# Changes to a minibinder against a CopG domain protein

The target is the ribbon-helix-helix protein CopG domain-containing protein from Acetobacteraceae.

Target sequence: MKLQIRGYSVANQRSQKKVSKSESLTIRLDPKMRFALEFVARLKGQTITKVIERAVLDMADRTVVEYKNAPEGCDSADWRDFWDVNEGIRALNMARTPETHPTFEEDEILDFVQQHPSYFFRNGYERSFNREYIDVLWPEIEFLLDVWRSTKSTNRGAVVDMMETALAKAGLETPRAGTPPII

Starting binder sequence: GRRARKKRYFLDEMKDELIELKEQLAESTDRRRRKKLYKVIDLIEDFIDDIREGRDGSKARYYLEEVKKSDISDAAAEIFEDYLEFVDDN

This is the structural model for those sequences.
Amino acid sequence: MKLQIRGYSVANQRSQKKVSKSESLTIRLDPKMRFALEFVARLKGQTITKVIERAVLDMADRTVVEYKNAPEGCDSADWRDFWDVNEGIRALNMARTPETHPTFEEDEILDFVQQHPSYFFRNGYERSFNREYIDVLWPEIEFLLDVWRSTKSTNRGAVVDMMETALAKAGLETPRAGTPPII
Amino acid sequence: GRRARKKRYFLDEMKDELIELKEQLAESTDRRRRKKLYKVIDLIEDFIDDIREGRDGSKARYYLEEVKKSDISDAAAEIFEDYLEFVDDN
């Protein structure tokens, strides 16, 4: 399944206030599963939505990623470690964790991000994201990737100029502005 | 053992506070408050990374003082205080 960057393929959802924190999901269940949900909802006096939410959280709490080199007690991660309200940070948290089985597209995005660390990570860090920059750059990520693919062998500066422009337009100090010139 | 369980407890508490702070960031429009939220979120994420990479909690006092200065999250400050007591007792 191709990873869809949220919002890029759903044009008119963008019309476009994020006034709601809930989203609907439509799934198709076979009749046995629909009946089981209705059965549980009736016996517990809860809505179908509440039953589903409880069941998902119960399973999510038990579904963990194991880190081989972490100390005991801090060697596993659950969905909370990957969640973020920023869609780009969610995608990158997943992409940089091999145990989540990143897609080719996720690997490509991560590679681009890691080749431009001043634009995606806090100064001097390789794991700590720069949220202000990602808030600005992530909406443009597919376009940035298209430019990178077409210019990286001939003009690797082209995509950097675009990111500098986007950050400056957002009123942020850019990596070039904050870096002393190299003579 | 028991130390590992306490460490997991502190990480779980911090992860829950992170979820709350990130929601506050998403809803905030005040630029000064947003910058404080960015900083506190960064401090907590740095703490979690430190623990998972096996670095001791030597920076925890620094994280606590910076969280207190921000005045954004009493809950995060309390968790750091409890963690420091745990480290000092062990």
């Amino acid at each position: 399944m191709k990873l869809q960057i949220r919002g890029y393929s759903v044009a008119n959802q963008r019309s476009q206030k994020k006034v709601s924190k809930s989203e609907s999901l439509t799934i198709r269940l076979d009749p046995k599963m629909r009946f089981a949900l209705e059965f549980v909802a009736r016996l517990k006096g809860q809505t179908i939505t509440k039953v589903i939410e409880r069941a998902v959280l119960d399973m999510a709490d038990r579904t963990v990623v194991e880190y081989k080199n972490a100390p005991e007690g801090c060697d596993s991660a659950d969905w909370r470690d990957f969640w973020d309200v920023n869609e780009g940070i969610r995608a990158l948290n997943m992409a940089r964790t091999p145990e989540t089985h990143p897609t080719f597209e996720e690997d490509e995005i991560l590679d681009f991000v890691q080749q431009h660390p001043s634009y995606f990570f806090r100064n001097g860090y390789e794991r700590s994201f720069n949220r202000e920059y990602i808030d600005v750059l992530w909406p443009e990520i597919e376009f940035l990737l298209d430019v990178w693919r077409s210019t990286k062998s001939t003009n690797r500066g082209a995509v950097v100029d675009m990111m500098e422009t986007a950050l400056a337009k957002a009123g942020l100090e850019t990596p070039r502005a904050g870096t002393p010139p190299i003579i | 053992g028991r130390r590992a369980r306490k460490k997991r407890y502190f990480l779980d508490e911090m992860k829950d506070e992170l979820i709350e702070l990130k929601e506050q960031l998403a809803e905030s429009t005040d630029r000064r408050r947003r910058k404080k939220l960015y900083k506190v979120i960064d401090l907590i994420e740095d703490f979690i990374d430190d623990i998972r990479e096996g670095r001791d909690g030597s920076k925890a006092r620094y994280y606590l003082e910076e969280v207190k200065k921000s005045d954004i999250s009493d809950a995060a400050a309390e968790i750091f205080e409890d963690y420091l007591e745990f480290v000092d007792d062990n």

All structures and effects described here come from computation, and none has been measured in the laboratory.

1. K22R with Y38F is computed to be strongly unfavorable relative to the starting binder, which remains the working design. Binder Lys22 forms a salt bridge with target Asp84, and binder Tyr38 hydrogen-bonds to target Asp135. Phenylalanine lacks tyrosine's hydroxyl, which may matter, but the mutant cannot be placed reliably on the target, so its contacts are unknown.

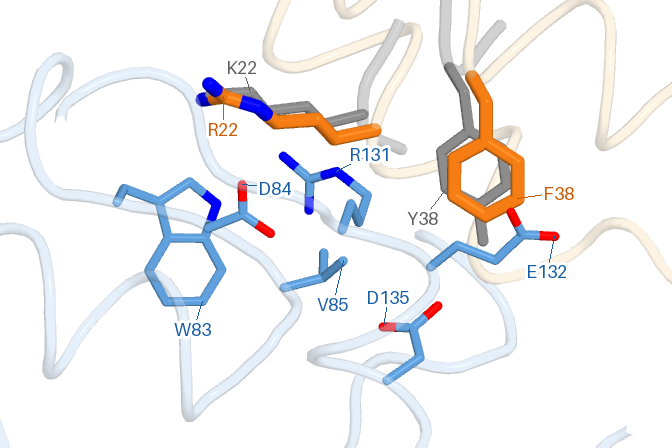
K22R and Y38F near target Asp84, Val85, Arg131 and Asp135, with old side chains in gray, new ones in orange and target residues in blue. Throughout, dashed lines are the polar contacts of just the one model drawn; the text goes by what most predictions agree on, which may be fewer bonds.

2. With I19T and I41M, the modelled interaction gets much weaker. Ile19, on the binder's first helix, rests against target Trp79 and Arg80, whereas threonine makes no lasting contact. Salt bridges from binder Asp12 to target Arg80 and binder Lys15 to target Asp78 also disappear. Binder position 41 only grazes target Arg131 before and after, so lost nonpolar bulk at 19 is the likelier cause.

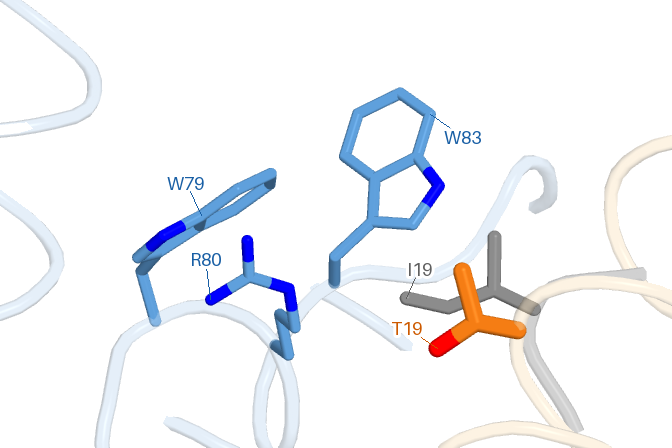
I19T beside target Trp79, Arg80 and Trp83.

3. I41H and D42Q together are computed to be very unfavorable. On the binder's second helix, Asp42 pairs with target Arg122, and its neighbor Ile41 lightly touches target Arg131. The changes remove a charge and make a nonpolar site polar, but no dependable model of the complex emerges to show which matters.

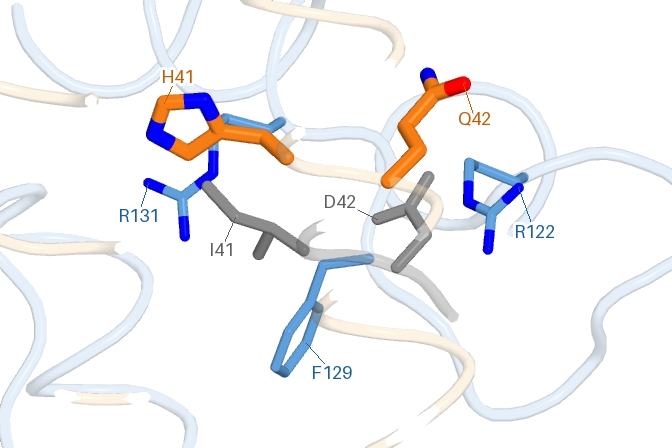
I41H and D42Q with target Arg122, Phe129 and Arg131.

4. The modelled interaction weakens with R8A and K15F. Phenylalanine at binder position 15 still lies against target Arg80 and Asp81, but cannot replace the lysine's salt bridges to target Asp78 and Asp81. Binder Ala8 keeps the arginine's contact with target Gly73, suggesting that the charge at 15 is the greater loss.

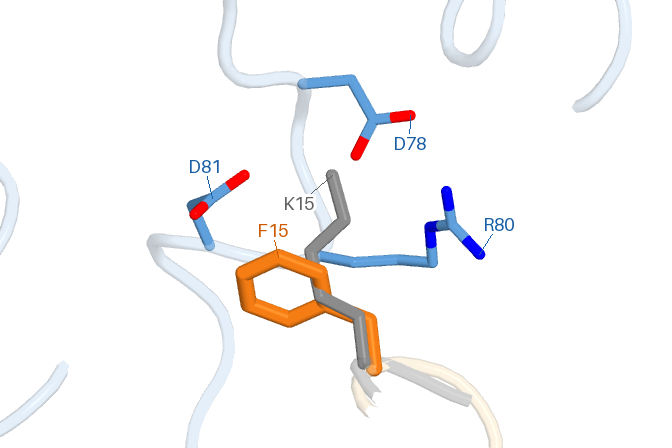
K15F alongside target Asp78, Arg80 and Asp81.

5. K35R plus D46Q is computed to be unfavorable. Arginine at binder position 35 preserves the salt bridge to target Glu132. Binder Gln46, however, gives up the aspartate's salt bridge to target Arg122 and hydrogen bond to target Ser128, and binder Arg52 loses a hydrogen bond to the backbone of target Cys74. Removing the acid at 46 is the more plausible explanation.

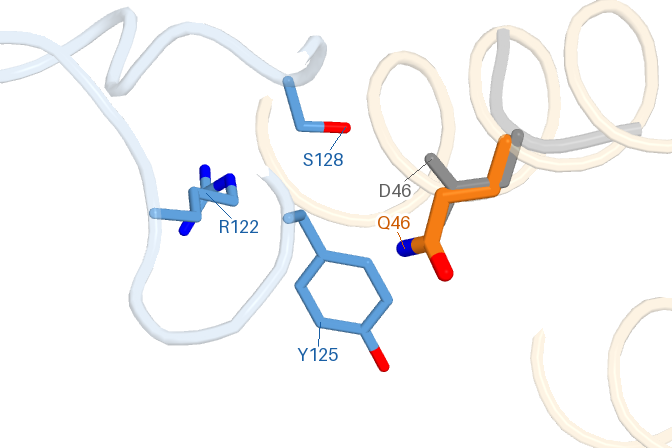
D46Q near target Arg122, Tyr125 and Ser128.

6. Combining R8I and K22F makes the modelled interaction far weaker. Binder Phe22 lies against target Trp83, Asp84, Val85 and Arg131, but the lysine's salt bridge is gone. Although binder Ile8 still meets target Gly73, binder Leu11 and Ile51 lose their packing against target Cys74. Broader packing at 22 seems a poor substitute for a polar partner to target Asp84.

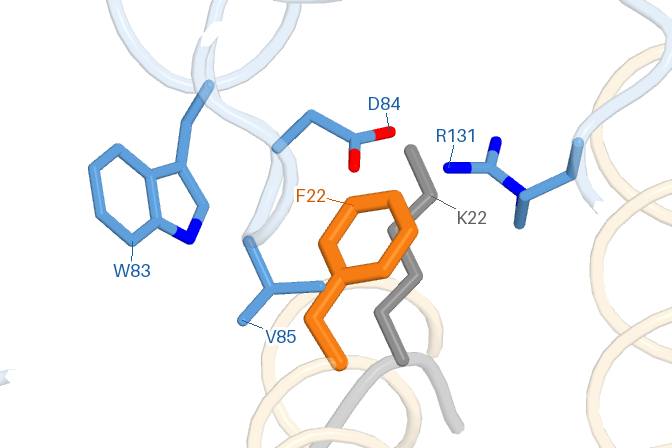
K22F among target Trp83, Asp84, Val85 and Arg131.

7. The mutant carrying I19N and Y38R is computed to be strongly unfavorable. Binder Arg38 gains a salt bridge to target Glu132 but lacks the tyrosine's contacts with target Arg131 and Asp135. Binder Asn19 only brushes the target, and the same neighboring salt bridges vanish as in the mutant with I19T. Either change could contribute.

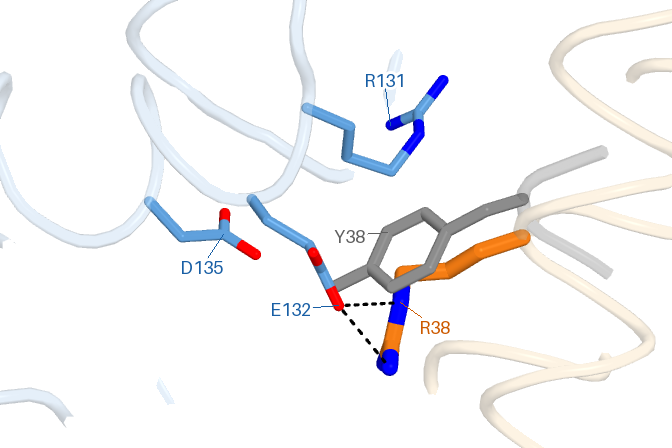
Y38R with target Arg131, Glu132 and Asp135.

8. D16E and I19V leave the modelled interaction much weaker. The longer acid at binder position 16 loses its salt bridge to target Arg80, and the shorter Val19 no longer packs against target Trp79 or Arg80. Binder Asp12 and Lys15 again lose salt bridges, though binder Arg8 gains one to target Asp75. Both changes conserve chemistry, so this patch appears sensitive to side-chain length.

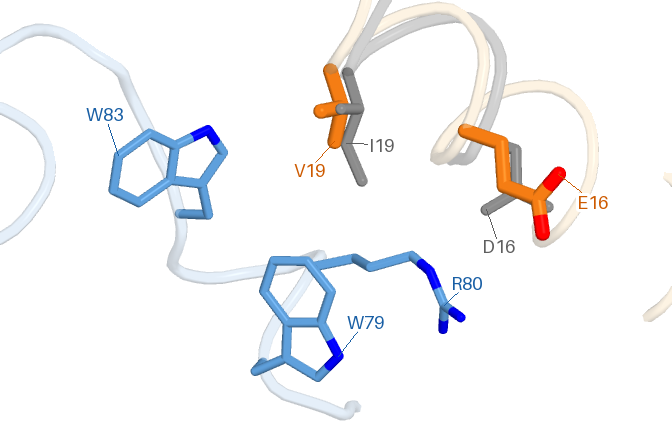
D16E and I19V beside target Trp79, Arg80 and Trp83.

9. R8Y with I19Y is computed to be unfavorable. Binder Tyr8 extends the arginine's contact with target Gly73 to the flanking Glu72 and Cys74, and binder Tyr19 trades target Trp79 for Trp83. The binder shifts, however, and its Ala4, Leu11 and Asp12 lose contacts. The rings may fit only by displacing the first helix.

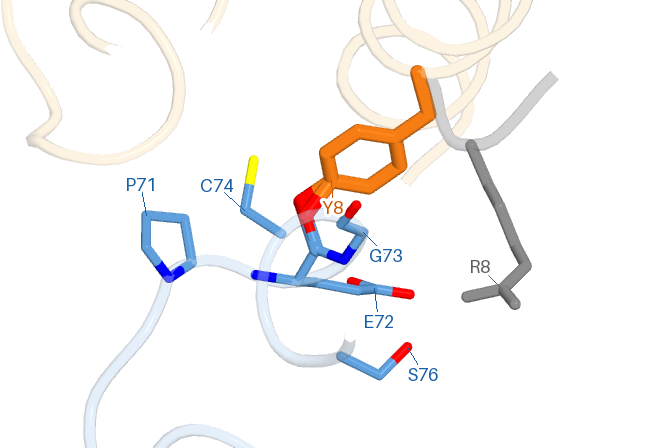
R8Y along target Pro71, Glu72, Gly73 and Cys74.

10. For D42W and R52N, the computed effect is highly unfavorable. They replace binder Asp42, which pairs with target Arg122, and binder Arg52, which pairs with target Asp81 and hydrogen-bonds to the backbone of target Cys74 and Ser76. Tryptophan may be too bulky or asparagine too short, but the mutant's placement is too uncertain to tell.

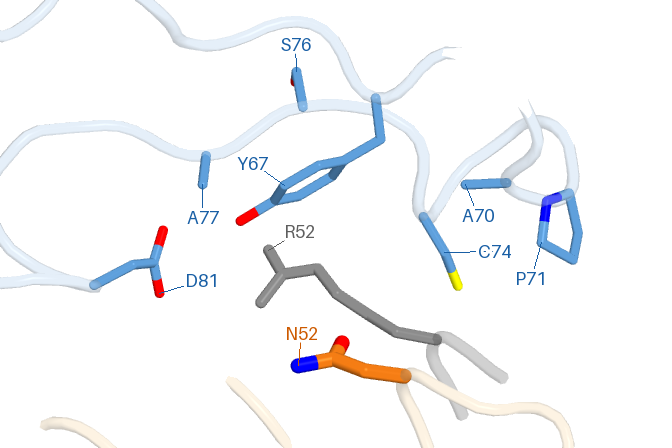
R52N near target Tyr67, Cys74, Ser76 and Asp81.

11. With K7I and Q24D, the modelled interaction gets stronger, and this mutant becomes the working design. Binder Lys7 rests against target Cys74, while its replacement only skims target Gly73. Binder position 24 has no consistent contact in either form, and binder Asp46 loses its hydrogen bond to target Ser128. The contacts do not explain the gain.

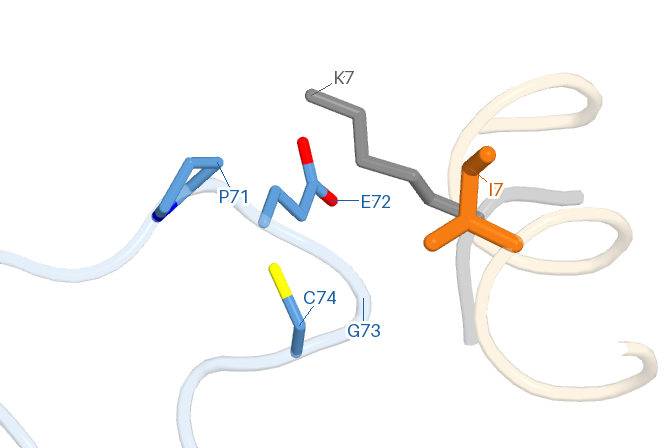
K7I beside target Pro71, Glu72, Gly73 and Cys74.

12. Adding R34E and E45L is computed to be strongly unfavorable. In the working design, binder Arg34 pairs with target Asp135 and binder Glu45 with target Arg131, despite lying close to the target's acidic Asp84. Reversing one charge and removing the other probably spoils this match, although the mutant gives no trustworthy structure to check.

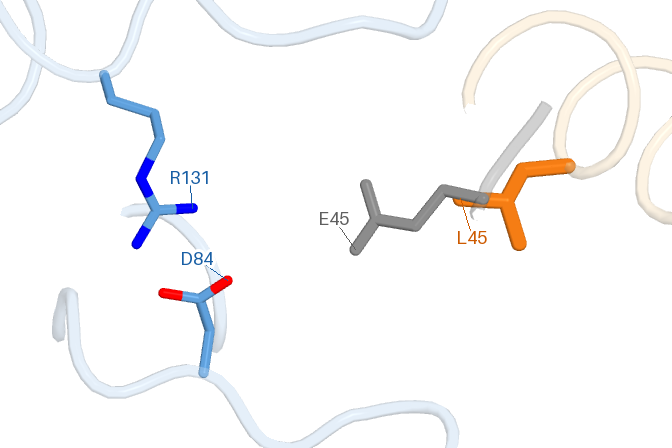
E45L with target Asp84 and Arg131.

13. K22Q with D42A is computed to be favorable, and both changes join the working design. Binder Gln22 exchanges the lysine's salt bridge for hydrogen bonds to target Asp84 and the backbone of target Val85, and removes a positive charge near target Arg131. A neutral amide plausibly suits this patch of mixed charge. Binder Ala42 gives up the salt bridge to target Arg122, while binder Arg3 and Ile7 gain contacts with target Glu72 and some other first-helix contacts lapse. Neither change can be credited alone.

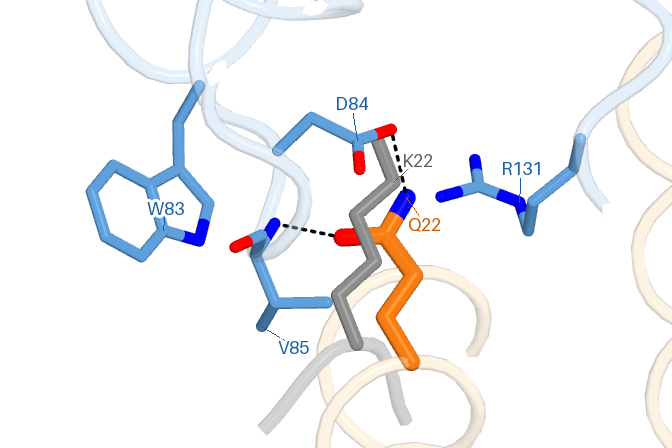
K22Q among target Trp83, Asp84, Val85 and Arg131.

14. D46E and I51W make the modelled interaction weaker. Binder Glu46 keeps the salt bridge to target Arg122 and adds packing against target Tyr125, but binder Glu45 loses its own bridge to that arginine. Binder position 51 stays in marginal contact with target Pro71 and Cys74. The longer acid may disturb how the two acids share the arginine.

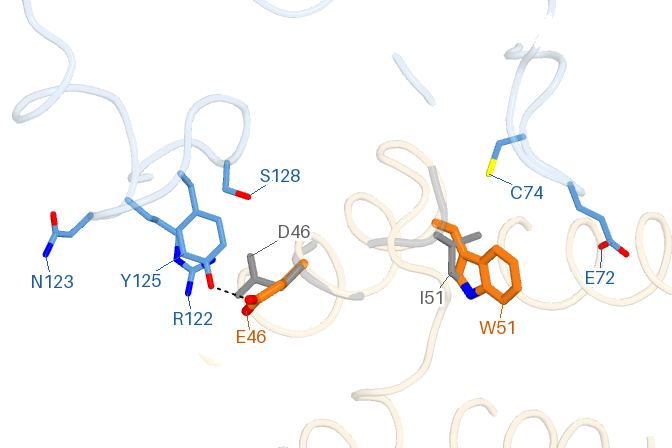
D46E and I51W with target Cys74, Arg122 and Tyr125.

15. After E23Y and I51M, the modelled interaction is essentially unchanged, and neither is kept. Binder Tyr23 settles against target Trp83 and Val85, where glutamate scarcely reaches, and binder Met51 remains as peripheral as isoleucine. The added packing brings no evident net benefit.

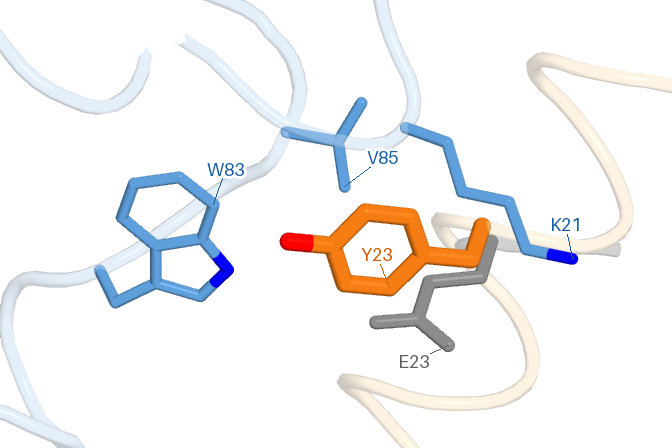
E23Y near target Lys21, Trp83 and Val85.

16. E27R with R52Y is computed to be about neutral, so the working design stands. Binder Arg27 loses the glutamate's salt bridge to target Lys21. Binder Tyr52 stays against target Cys74 and meets target Asp81 through a hydrogen bond instead of a salt bridge. A long hydrogen-bond donor may suffice at 52, though the two changes could also offset each other.

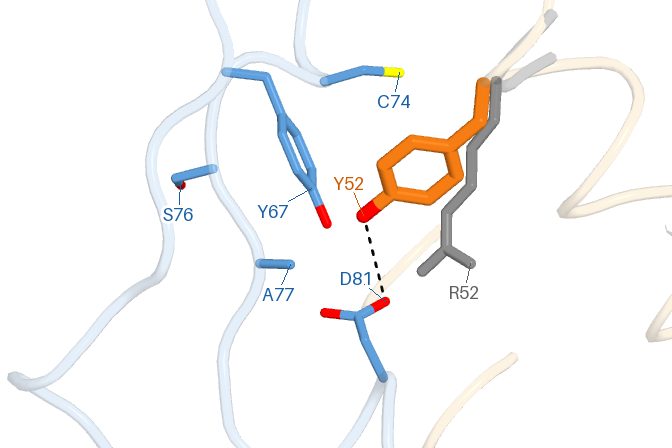
R52Y beside target Tyr67, Cys74 and Asp81.

17. The modelled interaction gets weaker with A4Q and K15Y. Binder Gln4 loses the alanine's faint contact with target Glu72 and Gly73, and binder Tyr15 replaces the salt bridge to target Asp81 with a hydrogen bond. Binder Arg8 switches from target Asp75 to Asp81, and binder Ile7 and Glu45 lose contacts. As with K15F, the missing positive charge may be responsible.

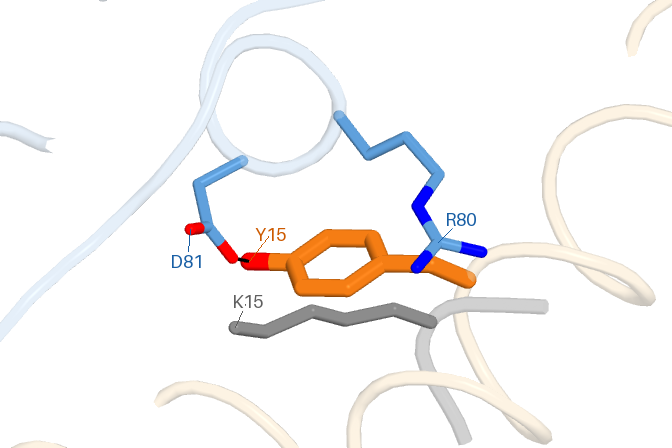
K15Y with target Arg80 and Asp81.

The best design overall is mutant 13, which carries K7I, K22Q, Q24D and D42A. Its interface is modelled with confidence, and its predicted interaction is stronger than that of the starting binder.

Final sequence: GRRARKIRYFLDEMKDELIELQEDLAESTDRRRRKKLYKVIALIEDFIDDIREGRDGSKARYYLEEVKKSDISDAAAEIFEDYLEFVDDN

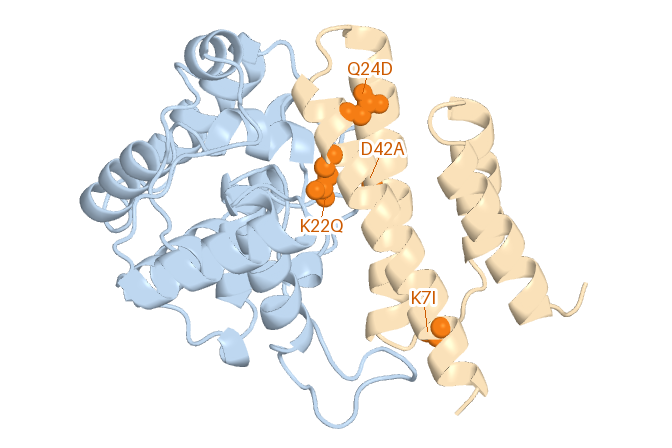
The whole final complex, with the target in pale blue, the binder in pale orange and the side chains that differ from the start as orange spheres.

The predictions favor a binder whose two contacting helices match the target's charges around a few packing residues. Because the changes come in pairs, each preference is an inference. On the binder's first helix, the favored residues are a positive Lys15 facing target Asp81, a nonpolar Ile19 against target Trp83, and a neutral, hydrogen-bonding Gln22 at target Asp84 and Val85. Binder Arg3, Ile7 and Arg8 engage the target loop from Glu72 to Asp75.

On the binder's second helix, the predictions favor Tyr38, which packs against target Arg131 and Glu132 and hydrogen-bonds to target Asp135. They also favor binder Glu45 and Asp46 as acids facing the target's Arg122 and Arg131 patch, and a long donor such as arginine or tyrosine at binder position 52 for target Asp81. Binder position 42 can do without its charge when the replacement is a small alanine.

The computed results argue against smaller, polar or aromatic replacements for binder Ile19, aromatic rings at 15 or 22, and replacing Tyr38. They also discourage reversing the charge at binder position 34, removing the acid at 45 or 46, and lengthening the one at 46. Extra bulk at binder positions 23 and 51 shows no predicted benefit.